A helix tyrosine, flanked by an arginine and lying near a patch of hydrophobic strand residues, marks the binding site on this target, a 6-phosphogluconate dehydrogenase NADP-binding domain-containing protein from Pseudomonadota. The binder is a 124-residue nanobody that reaches the site with its CDR2 and CDR3 loops. All structures and binding effects described here are computed, not measured.

Target sequence: MPRVAFIGLGRMGHGMAGRYLDAGFTVTLWNRSKAKAEDLIARGATWATSPEDAAIDADAVVTMVADDGASRAVWLGPKGAAKTAKAGTIAIECSTVSYDHVREMGRELNARGLIYVDCP

Starting design: QVQLVESGGGSVQAGGSLRLSCAASGSISSLNTLAWFRQAPGKGREGVAVIILGIPVGDAVKGRFTISQDNAKNTLYLQMNSLKPEDTAMYYCAASPKILRAKELYDIDGYDYWGQGTQVTVSS

Structure prediction before any mutation:
């Protein structure tokens, strides 16, 4: 079963992460606040200490964060998922972000061998 | 050339469930984007659920539908729960060898291969 790193547990992100668990995926979670993850952890998800940690051995990394800045931080920041995600990993952007952000992230993450897909 | 054949459609009462299947004639793992579309009477064909490289992307019909694939069986699935009369439509399986993105995910023009469709009818 594929391994999914899920980053961002606002109301919509929490629901999406739960659906990956329901579908039987192995799910690793990161959120700025761990408290929002507690019920998902009780359902078998693993907590990660950073986006970088979450991306270790992931087949897909899914982001559901607030804006362009948050998205860039969780992907390319000092503890960003792009530091550890292996070439061939699917990077799924489900955040509400600008068109220019998607294009820029696509260039940077695809150059690192990731498969960047924005989820409208 | 890939052939796609849907099955599992039928009539069901509101609140019920159905599981649609889509059998592929070749290796489904070489089809990087797979999707379900539907077309209700008098409406355009609309995207329902998308799976890319085996990973479901986004939510399908407010979380009521779940897309999945089984590479060993060369089959794509749509699990449809909490069905409503508004879900009545012809359901189509679609595939592209490309990794589709953004608006292409739900654009019929992004997909190279199509099944003939299976009818789902949900009564009140």
């Amino acid at each position: 079963m594929p391994r999914v790193a899920f980053i961002g547990l606002g109301r919509m992100g929490h629901g999406m992460a739960g659906r990956y668990l329901d579908a039987g995926f192995t799910v690793t979670l990161w959120n700025r606040s761990k408290a929002k993850a507690e019920d998902l952890i009780a359902r078998g998800a693993t907590w990660a200490t950073s986006p970088e940690d979450a991306a270790i051995d992931a087949d897909a990394v899914v982001t559901m964060v607030a804006d362009d800045g948050a998205s860039r931080a969780v992907w390319l920041g000092p503890k960003g998922a792009a530091k550890t995600a292996k070439a061939g990993t699917i990077a799924i952007e489900c955040s509400t972000v600008s068109y220019d952000h998607v294009r820029e992230m696509g260039r940077e993450l695809n150059a690192r061998g990731l498969i960047y897909v924005d989820c409208p | 050339q890939v052939q796609l054949v849907e099955s599992g459609g039928g009539s069901v009462q509101a609140g019920g469930s159905l599981r649609l299947s889509c059998a592929a004639s070749g290796s489904i793992s070489s089809l990087n984007t797979l999707a379900w579309f539907r077309q209700a009477p008098g409406k355009g064909r609309e995207g329902v659920a998308v799976i890319i490289l085996g990973i479901p992307v986004g939510d399908a019909v407010k979380g009521r539908f779940t897309i999945s694939q089984d590479n060993a069986k060369n089959t794509l699935y749509l699990q449809m729960n909490s069905l409503k009369p508004e879900d009545t439509a012809m359901y189509y399986c679609a595939a592209s060898p490309k990794i589709l993105r953004a608006k292409e995910l739900y654009d019929i023009d992004g997909y190279d291969y199509w099944g003939q469709g299976t009818q789902v009818t949900v009564s009140s």

Residues are numbered sequentially along each chain, not by an antibody scheme. Mutations are always in the binder.

## Trial 1

Problem: Binder L53 and I55 both rest on target I90, I55 also touches target P2 and A60, and I99 lies against target I115. What does L53V+I55Y+I99T do?

Solution: It scores far below the starting design, and no reliable complex emerges. Shortening two hydrophobic side chains while enlarging a third may spoil the fit against the strands.

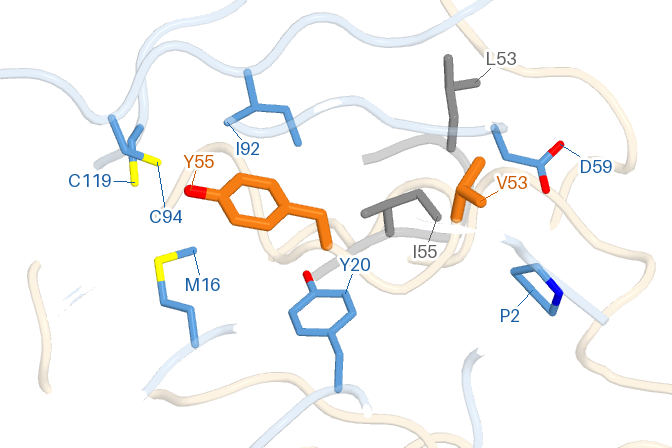
I55Y and L53V near target P2, Y20, D59 and I92, with old side chains gray, new ones orange and target residues blue. Here and below, any dashes link polar atoms that lie close in one sampled model; the discussion ignores those that don't recur across predictions.

## Trial 2

Problem: Binder D59 forms a salt bridge with target R19, and R101 hydrogen-bonds to the backbone of target Y116. How does D59F+R101K fare?

Solution: It is predicted to strengthen binding and becomes the best design so far. F59 packs against target M16, R19 and Y20, while K101 has no stable contact. Binder I52 and I55 add target I90 and D59, respectively, and V57 trades target I92 for V117. Covering the helix with a nonpolar ring plausibly outweighs the lost polar bonds, though neither mutation is tested alone.

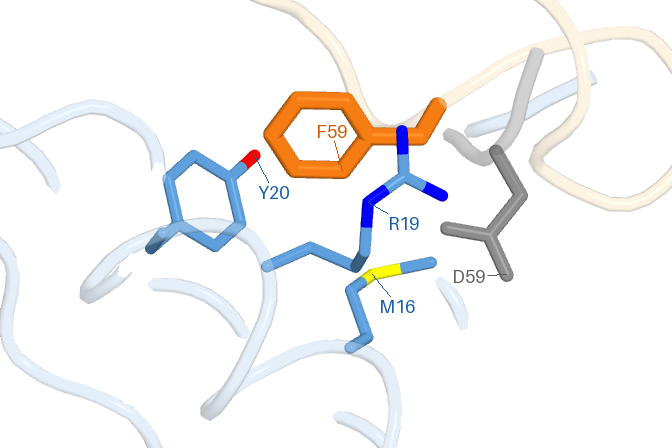
D59F beside target M16, R19 and Y20.

## Trial 3

Problem: Binder F59 now covers target M16, R19 and Y20, and K101 lacks a lasting partner. What follows from F59Y+K101H?

Solution: The predicted effect is strongly negative. The nanobody docks differently, with Y59 off the target and H101 against target G88. The added hydroxyl may be awkward to bury against the helix, but the histidine could also be responsible.

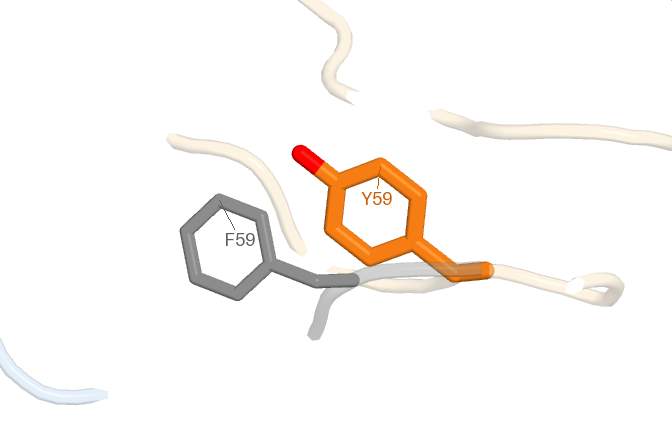
F59Y, with the old binder laid onto the new pose and no target residue close enough to draw.

## Trial 4

Problem: Binder V57 touches target V117, F59 sits on the target helix, and Y106 meets target P120. Where does V57I+F59D+Y106E land?

Solution: It comes out far behind in the prediction. In an altered pose, I57 meets target P2 and Y20, and neither acidic residue holds a contact. Replacing two packed rings with carboxylates probably removes support from both loops.

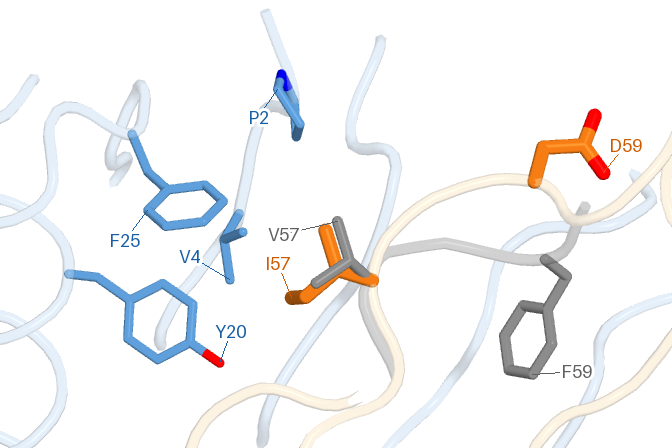
V57I and F59D with target P2, V4, Y20 and F25, the old binder laid onto the new pose.

## Trial 5

Problem: Binder P56 touches target F25 and makes a backbone hydrogen bond to target Y20, while V57 and L105 share target V117. Does P56T+V57I+L105M help or hurt?

Solution: It is predicted to weaken binding greatly. The binder reorients, putting T56 on target I90, I57 on target P2, Y20 and F25, and M105 on target P2 and F25. Proline's rigidity or valine's compact size may be needed for the earlier arrangement.

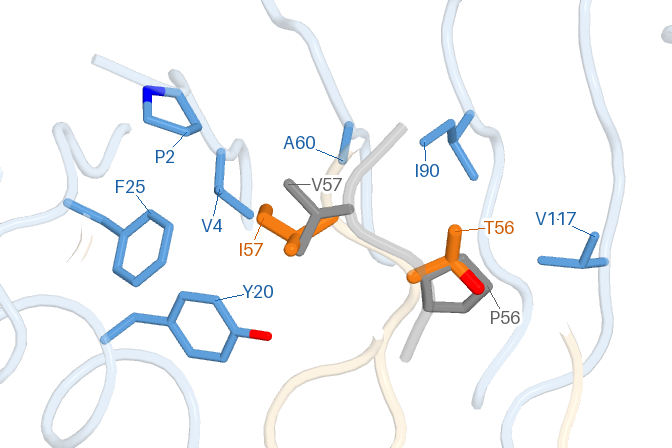
V57I and P56T near target P2, Y20, F25 and I90, the old binder laid onto the new pose.

## Trial 6

Problem: The backbones of binder P56 and G58 both hydrogen-bond to target Y20, and I99 contacts target I115. What is the effect of P56E+G58P+I99L?

Solution: The variant scores far below the best design so far and cannot be placed with confidence. Proline lacks glycine's amide hydrogen and flexibility, so it may disrupt the backbone that holds target Y20.

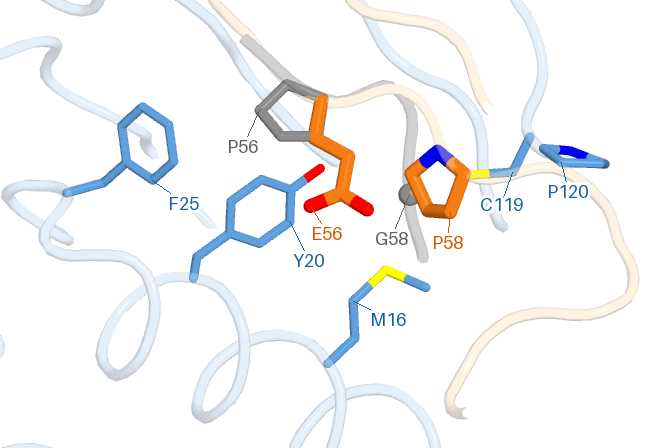
G58P and P56E, laid onto the earlier design's pose, near target M16, Y20 and F25.

## Trial 7

Problem: Binder V57 leans on target V117, whereas K101 makes no persistent contact. How does V57L+K101I compare?

Solution: The pair is predicted to be highly deleterious. L57 reaches target I92, V117 and P120, and I101 grazes target Y116 and V117. However, binder I55 loses target D59 and L105 loses target V117, suggesting that the new side chains displace their neighbours.

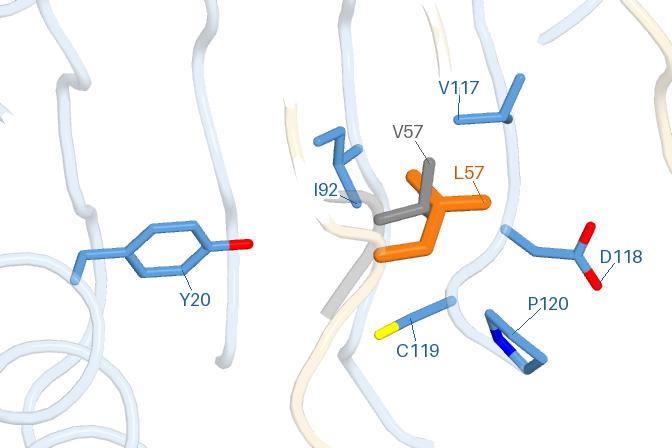
V57L among target Y20, I92, V117 and P120.

## Trial 8

Problem: Binder L100 only brushes target V117, and K103 has no regular partner on the target. What happens with L100V+K103W?

Solution: It falls far behind in the prediction. Neither new residue engages the target, and binder V57 regains target I92. These contacts do not explain the drop.

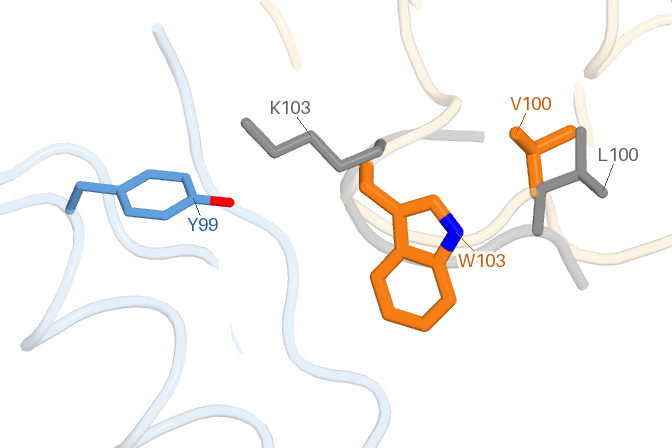
L100V and K103W with target Y99.

## Trial 9

Problem: Binder G54 skims target F25, I55 nestles among target P2, D59, A60 and I90, and V57 touches target V117. What does G54Y+I55F+V57I bring?

Solution: The predicted effect is large and negative, with no dependable pose. All three mutations add bulk, which may overcrowd CDR2.

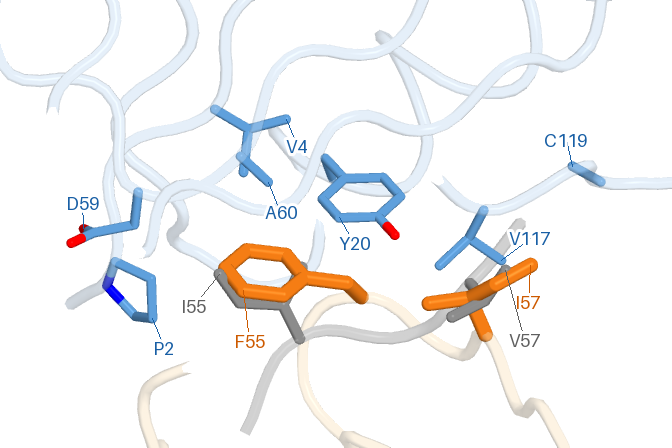
I55F and V57I near target P2, Y20, D59, A60 and V117.

## Trial 10

Problem: Binder L105 covers target V117, and Y106 covers target P120. How does L105F+Y106N score?

Solution: It scores far below the best design so far, and the binding mode is uncertain. Asparagine offers the proline less packing surface, and phenylalanine may fit poorly at 105, but their effects cannot be separated.

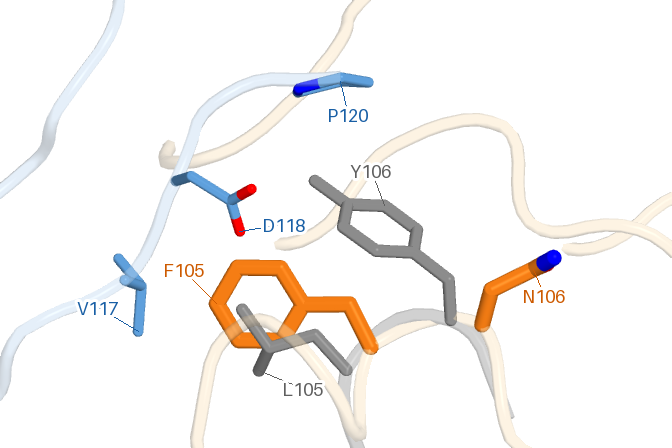
L105F and Y106N, laid onto the earlier design's pose, beside target V117, D118 and P120.

## Trial 11

Problem: Binder G54 lies at the edge of target F25, and I99 presses on target I115. What comes of G54Y+I99D?

Solution: It is predicted to weaken binding sharply, leaving no credible pose. A charge facing isoleucine is a likely cost, as is a large ring where the loop has glycine.

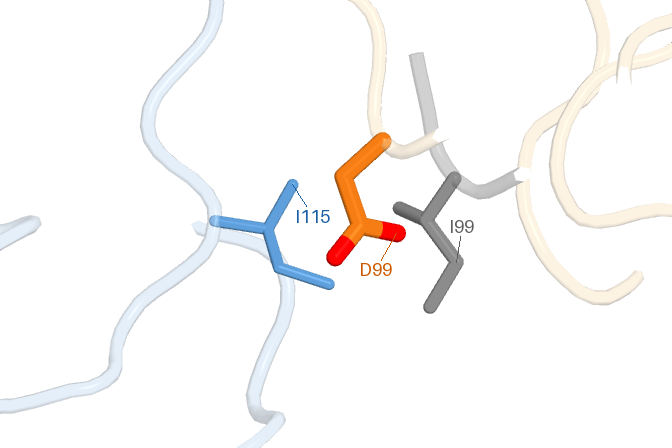
I99D beside target I115.

## Trial 12

Problem: Binder I52 spans target I90 and V117, while Y106 rests on target P120. Is I52K+Y106R a gain or a loss?

Solution: It is predicted to be severely deleterious, and no trustworthy complex results. Lysine at 52 would put a charge on the hydrophobic strands, a plausible penalty, although the arginine may contribute.

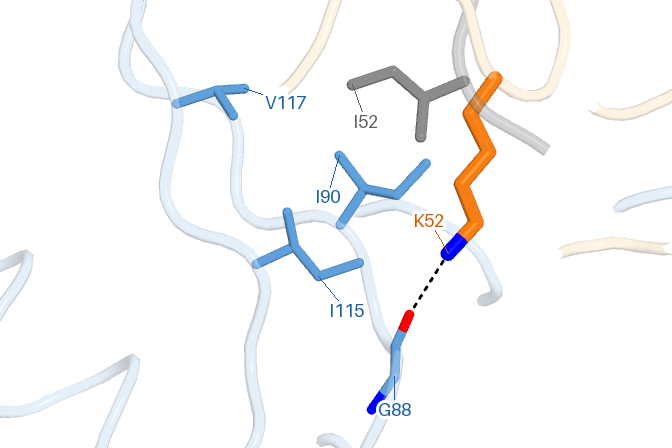
I52K with target G88, I90, I115 and V117.

## Trial 13

Problem: Binder F59 contacts target M16, R19 and Y20, and I99 contacts target I115. How does F59Y+I99F turn out?

Solution: It comes out far behind in the prediction. The pose changes, Y59 disengages, and F99 only grazes target D59. Tyrosine has now left the helix alongside two different mutations, which adds to the suspicion that its hydroxyl fits badly.

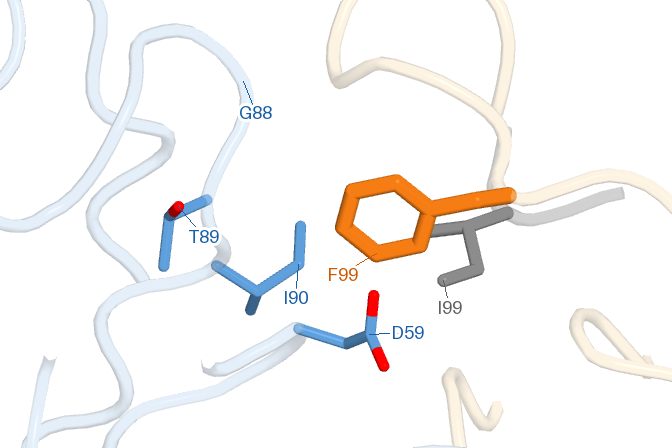
I99F near target D59, G88, T89 and I90, the old binder laid onto the new pose.

## Trial 14

Problem: Target V117 is touched lightly by binder L100 and more fully by L105. What does L100P+L105N do?

Solution: It scores above the trial 2 design and is carried forward. N105 hydrogen-bonds to the backbone of target D118, and P100 skims target I115 and V117. Binder A102 gains packing with target Y116, and K103 with target Y99 and V102. Proline may stiffen CDR3 while asparagine secures it along the strand.

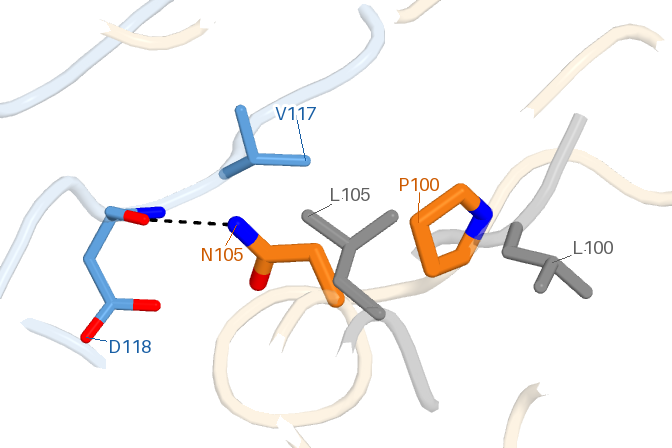
L105N and L100P beside target V117 and D118.

## Trial 15

Problem: Binder G58 hydrogen-bonds to target Y20, A102 packs against target Y116 and pairs with its backbone, and N105 bonds to the backbone of target D118. What about G58I+A102Y+N105W?

Solution: The predicted effect is strongly negative. I58 touches target M16, Y102 spreads over target V102, R103, G106 and Y116, and W105 covers target V117 while keeping the D118 bond. Yet binder F59 loses target Y20, T66 its hydrogen bond to target R19, and K103 target V102. The extra bulk seems to pry existing contacts apart.

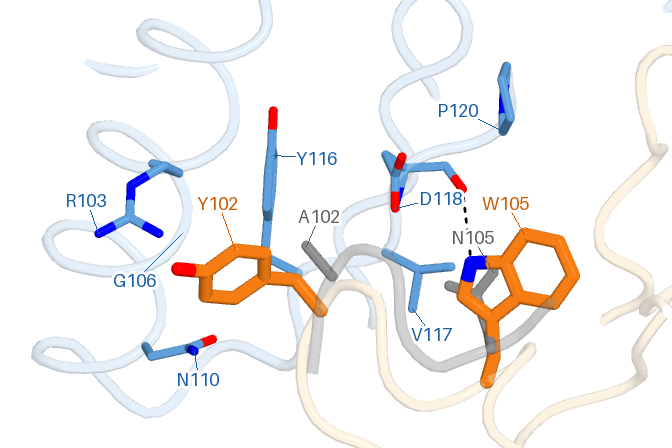
A102Y and N105W among target R103, G106, Y116, V117 and D118.

## Trial 16

Problem: Binder F59 lies on target R19 and Y20, and N105 holds the backbone of target D118. Where does F59M+N105G rank?

Solution: It scores far below the best design so far. Neither new residue keeps a contact, and the pose shifts. Binder G58 and T66 lose their bonds to target Y20 and R19, and A102 its packing with target Y116. The ring and the amide probably help to position their loops.

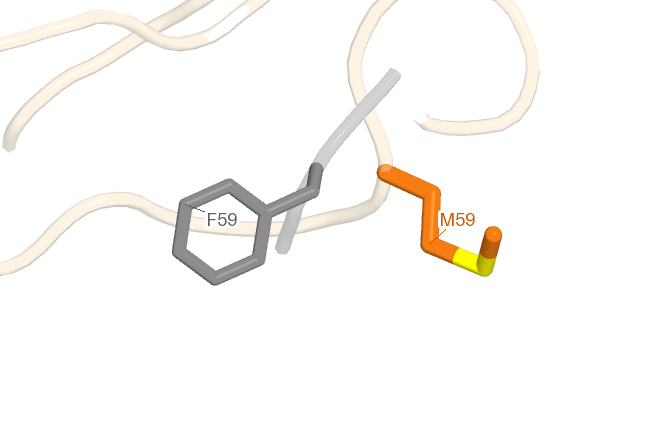
F59M, with the old binder laid onto the new pose and no target residue near enough to show.

## Trial 17

Problem: Binder A102 sits against target Y116, K103 touches target Y99 and V102 and forms a salt bridge and backbone hydrogen bond with target D118, and Y106 meets target P120. What results from A102T+K103G+Y106K?

Solution: The set is predicted to be beneficial and is kept. T102 packs with target G106 and Y116 and hydrogen-bonds to target N110 and the Y116 backbone. G103 makes no lasting contact, but K106 takes over the salt bridge, lying along target D118 and P120. Binder P56 adds packing with target Y20. Threonine appears to supply a hydroxyl with little bulk, while lysine offers both charge and a nonpolar stem.

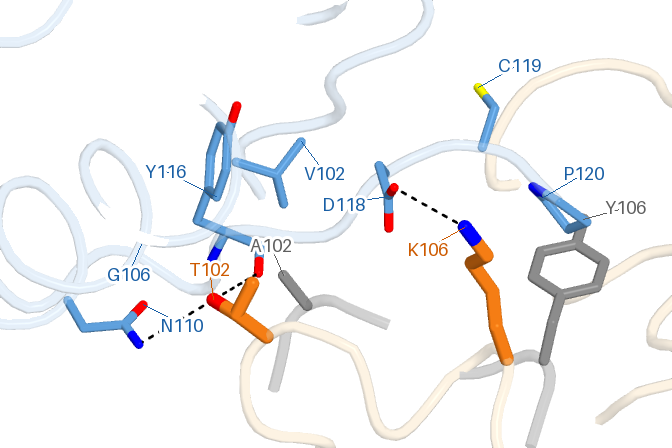
A102T and Y106K among target G106, N110, Y116, D118 and P120.

## Trial 18

Problem: Binder I52 and L53 share target I90, I52 also reaches target V117, and P100 brushes target I115 and V117. How does I52N+L53I+P100F fare?

Solution: It is predicted to weaken binding greatly, with no convincing pose. A polar amide probably suits the hydrophobic strands poorly, and removing the proline may loosen CDR3.

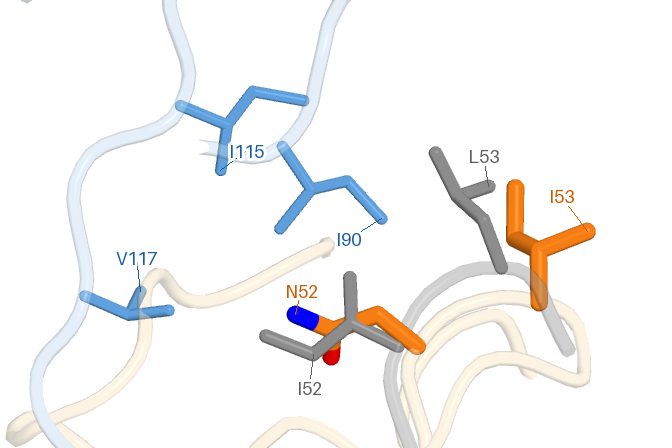
L53I and I52N, laid onto the earlier design's pose, near target I90, I115 and V117.

## The resulting design

The best design overall comes from trial 17. It carries D59F+L100P+R101K+A102T+K103G+L105N+Y106K and scores far above the start, with a confidently predicted interface.

Final sequence: QVQLVESGGGSVQAGGSLRLSCAASGSISSLNTLAWFRQAPGKGREGVAVIILGIPVGFAVKGRFTISQDNAKNTLYLQMNSLKPEDTAMYYCAASPKIPKTGENKDIDGYDYWGQGTQVTVSS

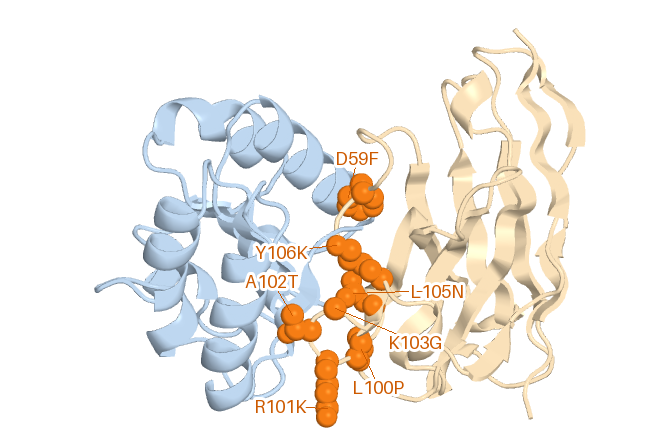
The whole final complex, with the target pale blue, the binder pale orange and side chains that differ from the start as orange spheres.

## What this target wants

On the hydrophobic patch around target I90, I92, I115 and V117, the predictions favor the binder's original aliphatic residues: I52, L53, I55, V57 and I99. At the helix, they favor binder P56 and G58, whose backbones bond to target Y20, and a phenylalanine at 59 over target R19 and Y20. Binder framework residues G63 and T66 add hydrogen bonds to target R19.

In CDR3, the predictions favor side chains that both pack and make polar bonds: T102 for target N110 and Y116, N105 for target V117 and the D118 backbone, and K106 for target D118 and P120. Binder P100 may help shape this loop. These mutations arrive in groups, so their individual contributions are inferred.

The predictions disfavor combinations that put polar or charged residues on the hydrophobic patch, crowd binder positions 54 to 58, or replace P56 or F59. Even conservative swaps appear among the large predicted losses, and new contacts count for little when established ones are lost.